P52 sits in the bend between two helices of the target, a stiff proline with S51 on one side and I53 on the other. The helix before it displays K35, A38, L39, E42, E45, L46 and S49. The helix after it displays N56, E57, Q60, M61, Q64 and L68. The site therefore offers a greasy strip, several negative charges and a kinked loop. The target is a DUF465 domain-containing protein from Gammaproteobacteria, and the binder is a nanobody, whose loops CDR1, CDR2 and CDR3 do most of the reaching.

Structures and outcomes alike are computed, not measured: each effect comes from setting a model's predicted interface for one version against that for another. Whether any version really binds is unknown. "The reference" is the best version so far, and a mutant replaces it only by ranking higher. Residues are numbered sequentially along each chain.

Target: MLGESHALLVEFPAHKATIEALGQSDQAFTSQMQKYDALDNEIRELELSNSPIEDNEMHQMKHQRSILKDQLYQCLLHAS

Starting nanobody: QVQLVETGGGSVQAGDSLTLSCAASERISSLRMIGWYRQVPGKEREPVAALQIRIDLTNYADSVEGRFTISRDNAKNTMYLRMSSLKPEDTAVYYCAAREKLPSGQIKKYWGQGTQVTVSS

The predicted pose of the binder on its target:
């Protein structure tokens, strides 16, 4: 669905406690989570505004979001 | 309206470095995205590098990752593309682009006129 949030807590609800713990204790995790959430917000804004963005650019942005998501997920697995 | 003017293109040999500049008529800090695209004749224009201004996040095409760097100088209202380890396949017309959020809430995209980069083997 266009404009749907992919916020980390929405994507990984079973890891809520781990996300909150890392957000308090791990600056590298917090920085990456902030980048991920901000990129997700930019993608959602572009989709909702019907902006004239080329498919290749949108695919690059979504690919970067997936990379950040995977990195964050590995942190969650390691910490849990 | 945002005006974008590219400079710095030229002919170089493979392995050389070249820096492109893009001067903007609006403050770069007020834009949403600034970036570089390139086009080879007969092919579609492709994204090369982008900087999402509000989040200070850069992304690059796989073909240029590790070789190209996008940056900006807010005081000069200029963004840059530093290209190193250039290859003949980097030969293209390079375009500067920006996205601006208008007071209406609409997001609008602007293009420069392009600058030629030619890399000889």
């Amino acid at each position: 669905m266009l404009g749907e949030s992919h916020a980390l807590l929405v994507e990984f609800p079973a890891h809520k406690a781990t996300i909150e713990a890392l957000g308090q204790s791990d600056q590298a995790f917090t920085s990456q989570m902030q980048k991920y959430d901000a990129l997700d917000n930019e993608i959602r804004e572009l989709e909702l505004s019907n902006s004239p963005i080329e498919d290749n650019e949108m695919h690059q942005m979504k690919h970067q979001r997936s990379i950040l998501k995977d990195q964050l997920y590995q942190c969650l697995l390691h910490a849990s | 309206q945002v005006q974008l003017v590219e400079t710095g293109g030229g002919s170089v040999q493979a392995g050389d470095s070249l820096t492109l500049s893009c001067a903007a008529s609006e403050r770069i800090s007020s834009l949403r995205m600034i970036g570089w695209y390139r086009q080879v004749p007969g092919k579609e224009r492709e994204p090369v590098a982008a900087l999402q201004i509000r989040i200070d996040l850069t992304n690059y095409a796989d073909s240029v990752e590790g070789r190209f760097t996008i940056s900006r100088d807010n005081a000069k209202n200029t963004m840059y593309l530093r290209m190193s380890s250039l290859k003949p396949e980097d030969t293209a017309v390079y375009y500067c682009a920006a996205r601006e959020k208008l007071p209406s809430g609409q997001i609008k995209k602007y293009w420069g006129q392009g600058t030629q980069v030619t890399v000889s083997s």

## Mutant 1: R32→L and K101→I

Problem: Two swaps arrive together, R32→L in CDR1 and K101→I in CDR3. Both replace a positively charged side chain with a greasy one. The model finds no dependable placement for the starting nanobody, so neither old residue has contacts that can be read. What does losing both charges do?

Solution: The predicted effect is negative, and the reference stays as it is. The mutant has no dependable placement either, so contacts cannot explain the drop. A plausible reason is that the site is rich in glutamates, which favor positive partners. The two swaps cannot be separated here.

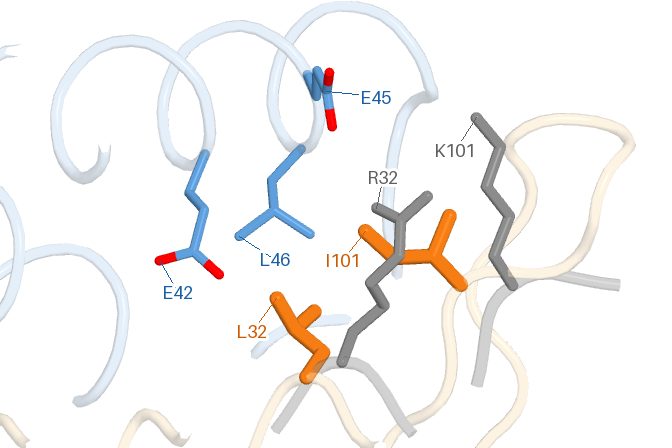
The swaps R32→L and K101→I near target residues E42, E45 and L46, with the old side chains gray, the new ones orange and the target's residues blue. Here and below, any dashes link polar atoms that lie close in one sampled model; only those that persist from model to model count as bonds in the text.

## Mutant 2: L57→A

Problem: L57 lies in CDR2, and the swap to alanine trims its greasy side chain to a stub. The reference is still the starting nanobody, so what L57 touches remains unclear. Does the trimming matter?

Solution: This mutant ranks lower than the reference and is set aside. Its placement is as uncertain as before, leaving no contacts to compare. The loss of greasy surface may be to blame, since the target has leucines to cover.

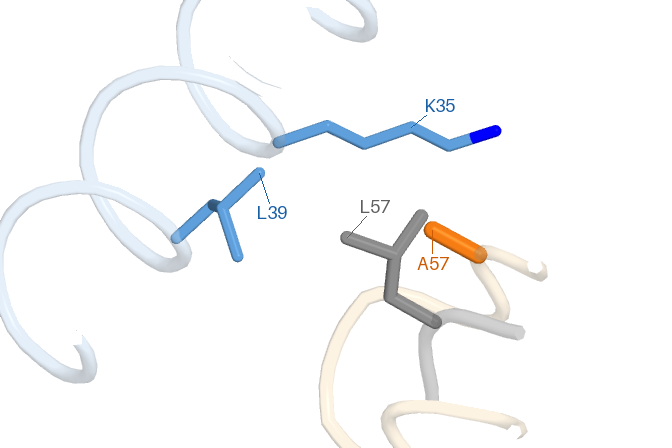
The swap L57→A near target residues K35 and L39.

## Mutant 3: R54→K

Problem: R54, also in CDR2, becomes lysine. The positive charge stays while the shape of the side chain's tip changes. Again the reference gives no readable contacts for the old residue. Is one positive side chain as good as the other here?

Solution: The predicted effect is close to nil, so the reference is kept. No reliable contacts appear for K54. The even result is in keeping with the unchanged charge, though the model offers no closer evidence.

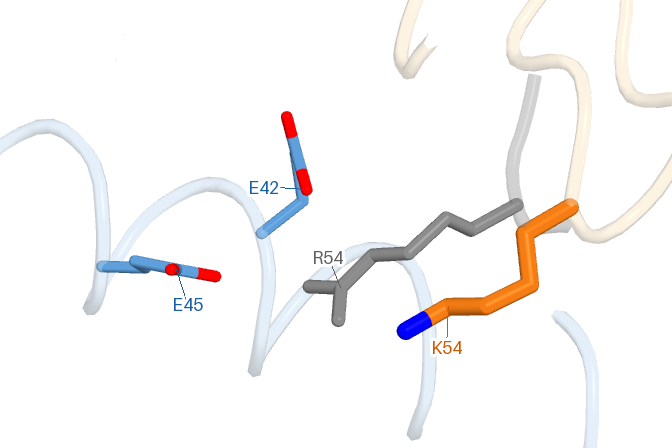
The swap R54→K near target residues E42 and E45.

## Mutant 4: I107→W

Problem: I107 sits in CDR3 and is greasy but modest in size. The swap gives it tryptophan's broad aromatic ring. In the reference, I107 has no contacts that can be trusted. What might a much larger side chain do?

Solution: The predicted effect is strongly positive, and this mutant becomes the reference. W107 now has a readable position: it lies against the target's E45, L46, S49 and P52 and hydrogen-bonds to S49. The likely reason is size, as the ring can cover far more of the helix end and the bend than isoleucine could.

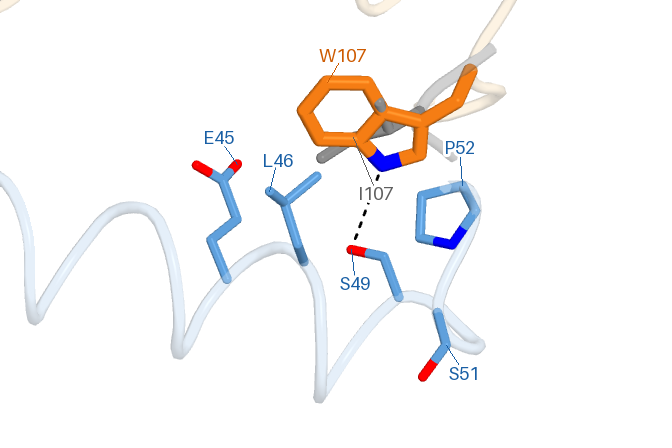
The swap I107→W near target residues E45, L46, S49, S51 and P52.

## Mutant 5: R32→Y

Problem: With W107 in place, R32 of CDR1 can be seen forming salt bridges with the target's E42 and E45. The swap to tyrosine brings an aromatic ring and removes the charge. Can the ring make up for it?

Solution: It ranks far lower, and the reference holds. Y32 has no dependable position against the target. Tyrosine carries no positive charge to offer the two glutamates, which probably accounts for much of the fall.

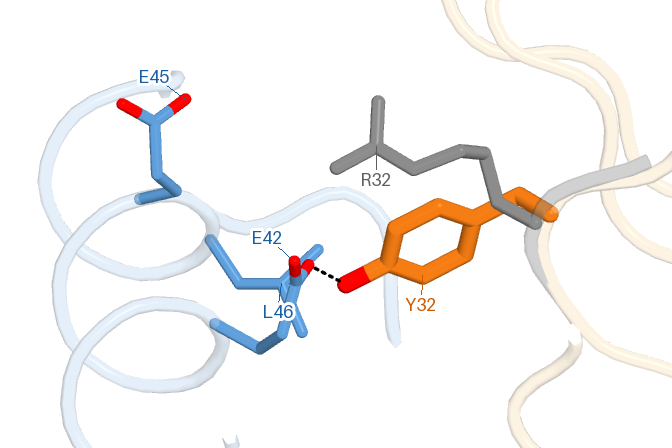
The swap R32→Y near target residues E42, E45 and L46.

## Mutant 6: R32→H

Problem: Position 32 now takes histidine, a smaller side chain that is mostly uncharged at neutral pH. The old arginine bridges E42 and E45. Is histidine close enough to arginine?

Solution: Strongly negative is the predicted effect, and the mutant is dropped. H32 keeps no lasting contact with the target. The binder's R99 picks up a salt bridge with E42, but P47 loses its packing on E57 and Q52 its packing on M61. Histidine's weak charge is the likely shortfall.

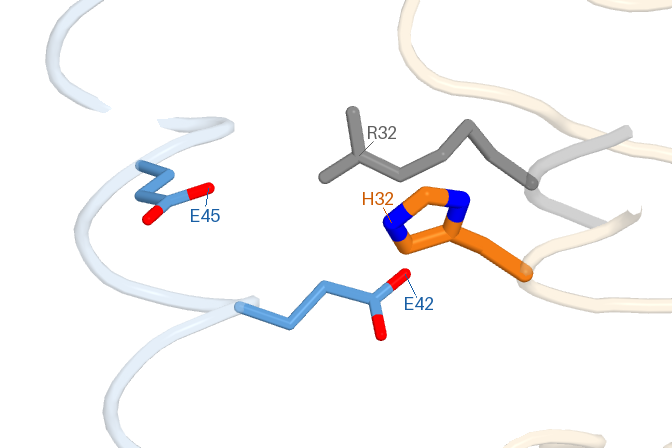
The swap R32→H near target residues E42 and E45.

## Mutant 7: I55→M

Problem: I55 of CDR2 rests on the target's A38, L39 and E42. Methionine is also greasy, but longer and more flexible. Does the change of shape count?

Solution: The two rank about level, so the reference does not change. M55 rests on the same three residues, A38, L39 and E42. One greasy side chain seems to stand in for another of similar bulk.

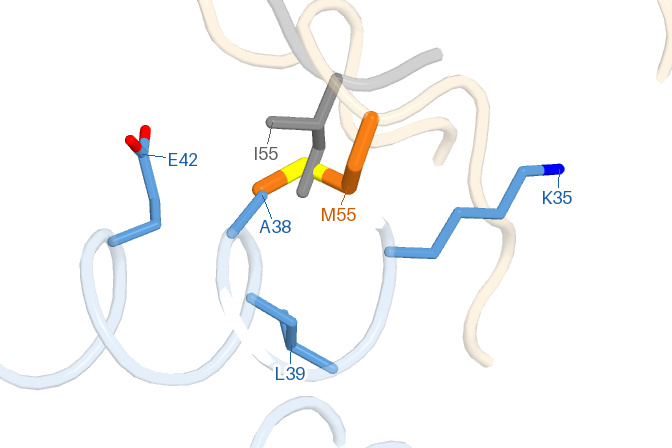
The swap I55→M near target residues K35, A38, L39 and E42.

## Mutant 8: T58→S

Problem: T58, in CDR2, only grazes the target's Q64. Serine keeps the hydroxyl and drops a methyl group. Can so small a swap at the edge register at all?

Solution: It does, as the mutant ranks higher and becomes the reference. Yet S58 grazes Q64 just as T58 did, and no other contact changes. The contacts leave this gain unexplained.

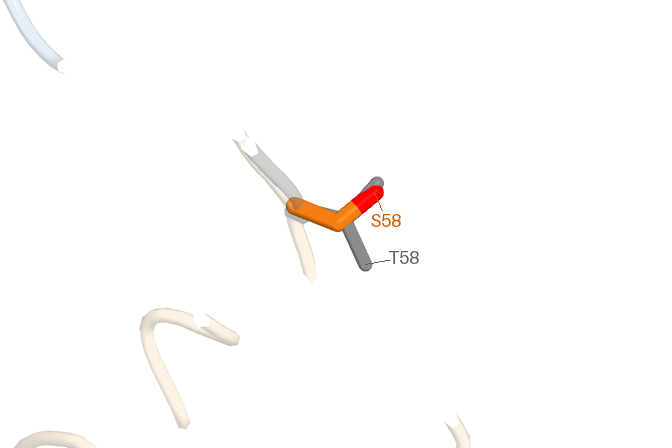
The swap T58→S, with no target residue close enough to be drawn.

## Mutant 9: R32→Q

Problem: Glutamine is next at position 32, long and polar but neutral. The arginine it replaces holds salt bridges to E42 and E45. Is polarity without charge enough?

Solution: The mutant falls far below the reference and is not kept. Q32 has only a faint touch on E42, and Q52 again comes away from M61. A neutral side chain cannot form a salt bridge, the simplest reading of the loss.

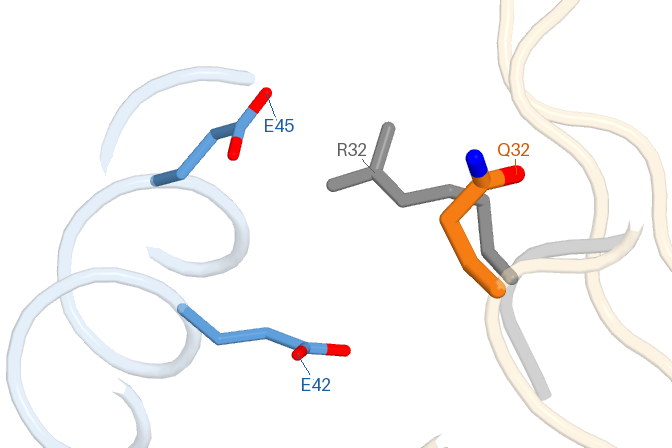
The swap R32→Q near target residues E42 and E45.

## Mutant 10: Q106→E and K109→Y

Problem: Two CDR3 swaps come as a pair. Q106→E adds a negative charge at a residue with no lasting target contact. K109→Y replaces a lysine that forms a salt bridge with the target's E57. What is the combined effect?

Solution: The predicted effect is positive, and the pair joins the reference. E106 still has no lasting contact. Y109 packs on P52 and I53 and hydrogen-bonds to E57, so an aromatic ring may suit the bend while still serving the glutamate. The swaps were tried only together, so the credit stays shared.

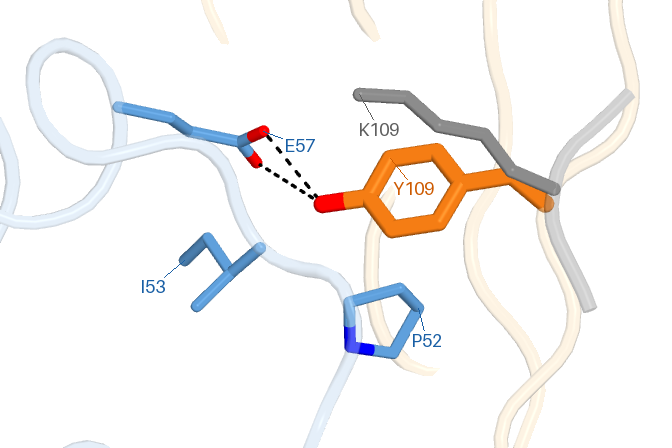
The swap K109→Y near target residues P52, I53 and E57.

## Mutant 11: D56→E and L57→M

Problem: Two neighbors in CDR2 change at once. D56→E lengthens an acidic side chain that just brushes the target's K35. L57→M replaces a leucine packed on L39. Does the added length help?

Solution: This one ranks lower, and the reference stands. E56 has no lasting contact, while M57 shifts to K35, Q64 and L68. Elsewhere, N59 loses its packing on M61 and Q64. Leaving L39 may be costly, but the pair alone does not show which swap is responsible.

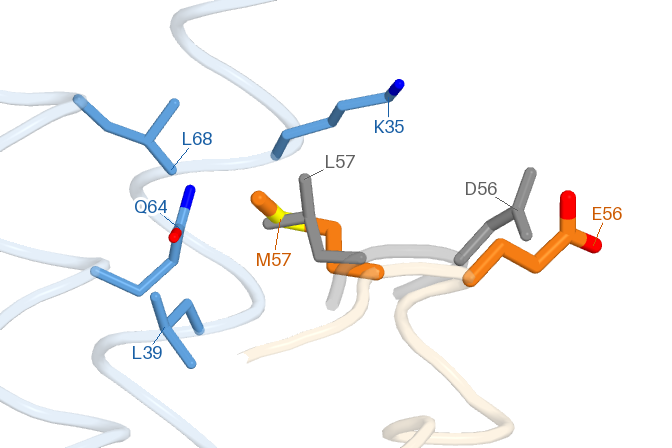
The swaps L57→M and D56→E near target residues K35, L39, Q64 and L68.

## Mutant 12: R99→K

Problem: R99 of CDR3 packs on the target's L46 and forms a salt bridge with E57. Lysine keeps the positive charge but has a slimmer tip. Is charge all this position needs?

Solution: Apparently not, for the predicted effect is strongly negative and the reference is retained. K99 has no dependable position. Arginine's larger, flatter end group may be what lets it serve both the leucine and the glutamate.

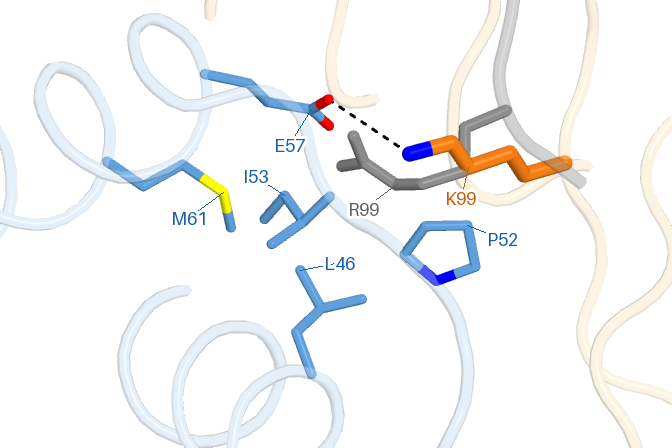
The swap R99→K near target residues L46, P52, I53, E57 and M61.

## Mutant 13: R32→N

Problem: Asparagine, short and neutral, now takes the place of R32 and its salt bridges to E42 and E45. What follows?

Solution: A steep drop in rank follows, and the mutant is discarded. N32 hardly reaches E42. R99 gains a salt bridge with E42, but R54 loses its own to the same residue. Asparagine lacks both the charge and the length of arginine, a likely cause.

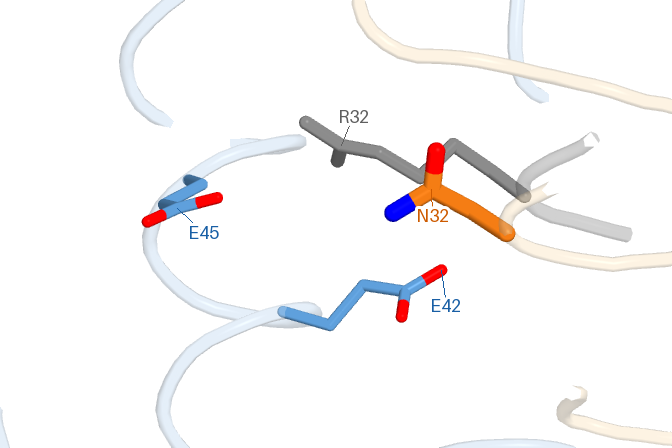
The swap R32→N near target residues E42 and E45.

## Mutant 14: D56→E

Problem: D56→E returns, this time alone and against the same reference as when it was paired with L57→M. The old aspartate brushes K35. What does it do by itself?

Solution: Next to nothing: the predicted effect is neutral, and the reference is unchanged. The backbone of E56 hydrogen-bonds to K35, and the acidic charge is the same as before. This makes L57→M the likelier source of the earlier pair's loss, unless the two interact.

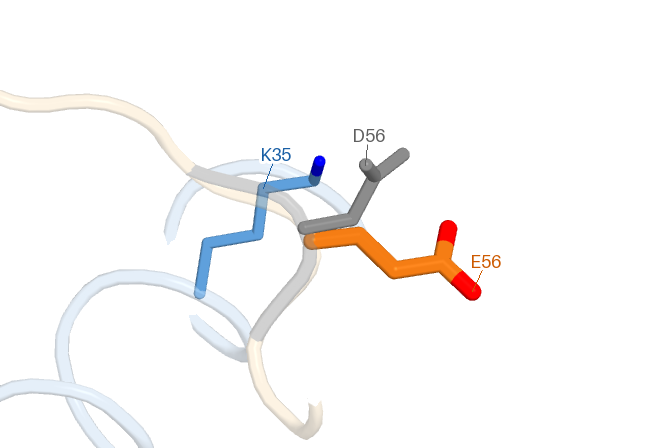
The swap D56→E near target residue K35.

## Mutant 15: R32→M

Problem: Methionine gives position 32 a long, greasy side chain in place of the arginine that bridges E42 and E45. Can length without charge hold the spot?

Solution: The predicted effect is again strongly negative, and the reference remains. M32 barely meets E42, and L57 loses its packing on L39. A greasy side chain is a poor match for two glutamates.

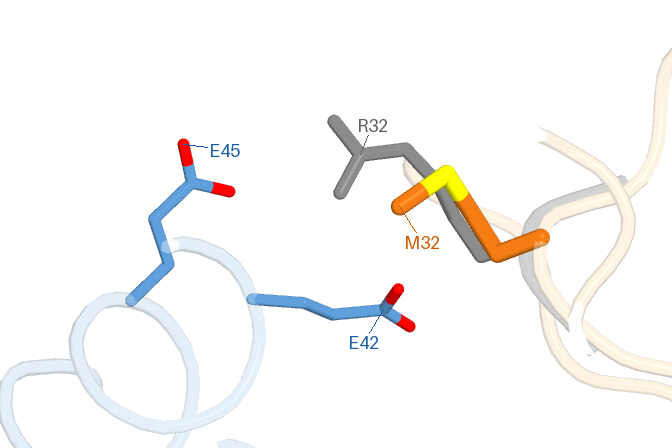
The swap R32→M near target residues E42 and E45.

## Mutant 16: I55→A

Problem: I55 packs on the target's K35, A38, L39 and E42. Alanine cuts it down to a single methyl group. Is the lost bulk missed?

Solution: No; the mutant ranks higher and becomes the reference. A55 still packs on A38 and L39. Nearby, D56 gains a salt bridge with K35 and R32 packs on E42, while R54 gives up its salt bridge with E42. A smaller side chain may leave its neighbors more room.

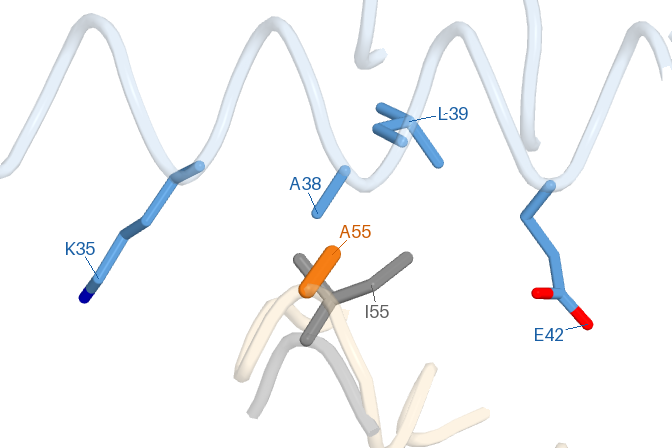
The swap I55→A near target residues K35, A38, L39 and E42.

## Mutant 17: R99→Y

Problem: R99 still packs on L46 and bridges E57. Tyrosine can pack too, but has no positive charge. Is packing enough?

Solution: It ranks far lower, and the reference is kept. Y99 does pack on L46, but the salt bridge with E57 is gone, and the binder's Y37 and Y109 lose their packing on E57. With the lysine result, this suggests that the position needs arginine's charge and shape together.

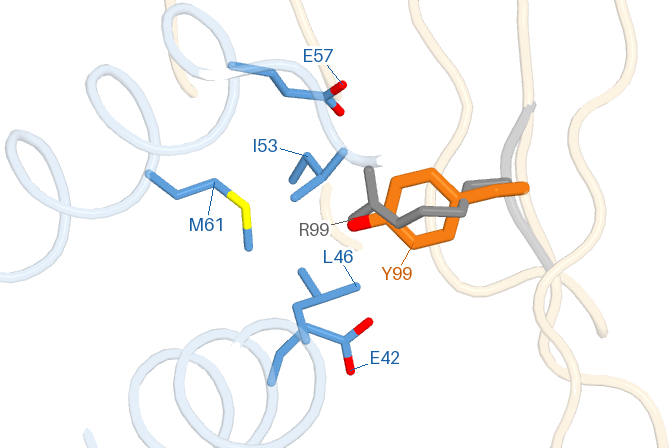
The swap R99→Y near target residues E42, L46, I53, E57 and M61.

## Mutant 18: N59→D

Problem: N59 of CDR2 packs on the target's Q60, M61 and Q64. Aspartate is almost the same size but negatively charged. Does the charge matter?

Solution: The predicted effect is flat, so the reference stays. D59 keeps all three packing contacts and adds a hydrogen bond to Q60, while P47 loses its backbone hydrogen bond to that residue. None of the three target residues is charged, so a new charge has no obvious partner.

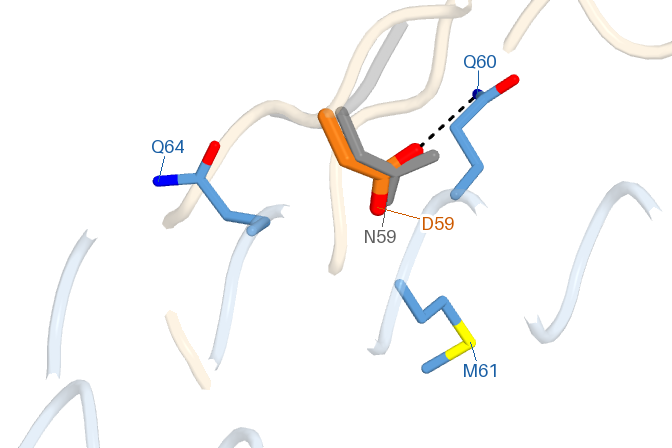
The swap N59→D near target residues Q60, M61 and Q64.

## What this target wants from a binder

The best version overall is the reference that came out of I55→A. It also carries I107→W, T58→S, Q106→E and K109→Y, and it is predicted to rank far higher than the starting nanobody, with a confidently modelled interface.

Final nanobody: QVQLVETGGGSVQAGDSLTLSCAASERISSLRMIGWYRQVPGKEREPVAALQIRADLSNYADSVEGRFTISRDNAKNTMYLRMSSLKPEDTAVYYCAAREKLPSGEWKYYWGQGTQVTVSS

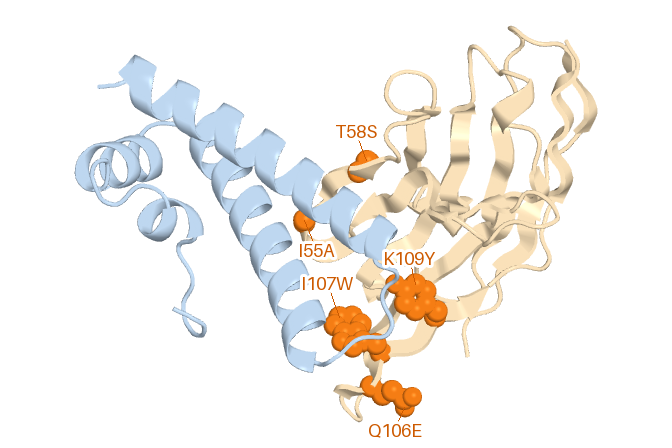
The whole final complex, with the target pale blue, the binder pale orange and the side chains that differ from the start shown as orange spheres.

The predictions favor arginine at position 32, facing E42 and E45. Tyrosine, histidine, glutamine, asparagine and methionine all fall far behind there, and lysine is untried. They also favor arginine at 99, between L46 and E57, where neither lysine's charge nor tyrosine's ring suffices alone.

At 107, a large aromatic side chain is favored against E45, L46 and the bend at S51 and P52. Tyrosine at 109 looks suited to P52, I53 and E57, though it was tested only alongside Q106→E.

In CDR2, leucine at 57 is favored over alanine and, less certainly, methionine. Position 55 prefers to be small, since alanine beats isoleucine while methionine merely equals it. Position 56 accepts either acid near K35, and 59 accepts asparagine or aspartate beside Q60, M61 and Q64. Serine at 58 helps for reasons the contacts do not show.

K101 forms a salt bridge with E45 in the final model, but it was changed only together with R32, so its own worth is open. What the predictions advise against most clearly is giving up the arginines that face the target's glutamates.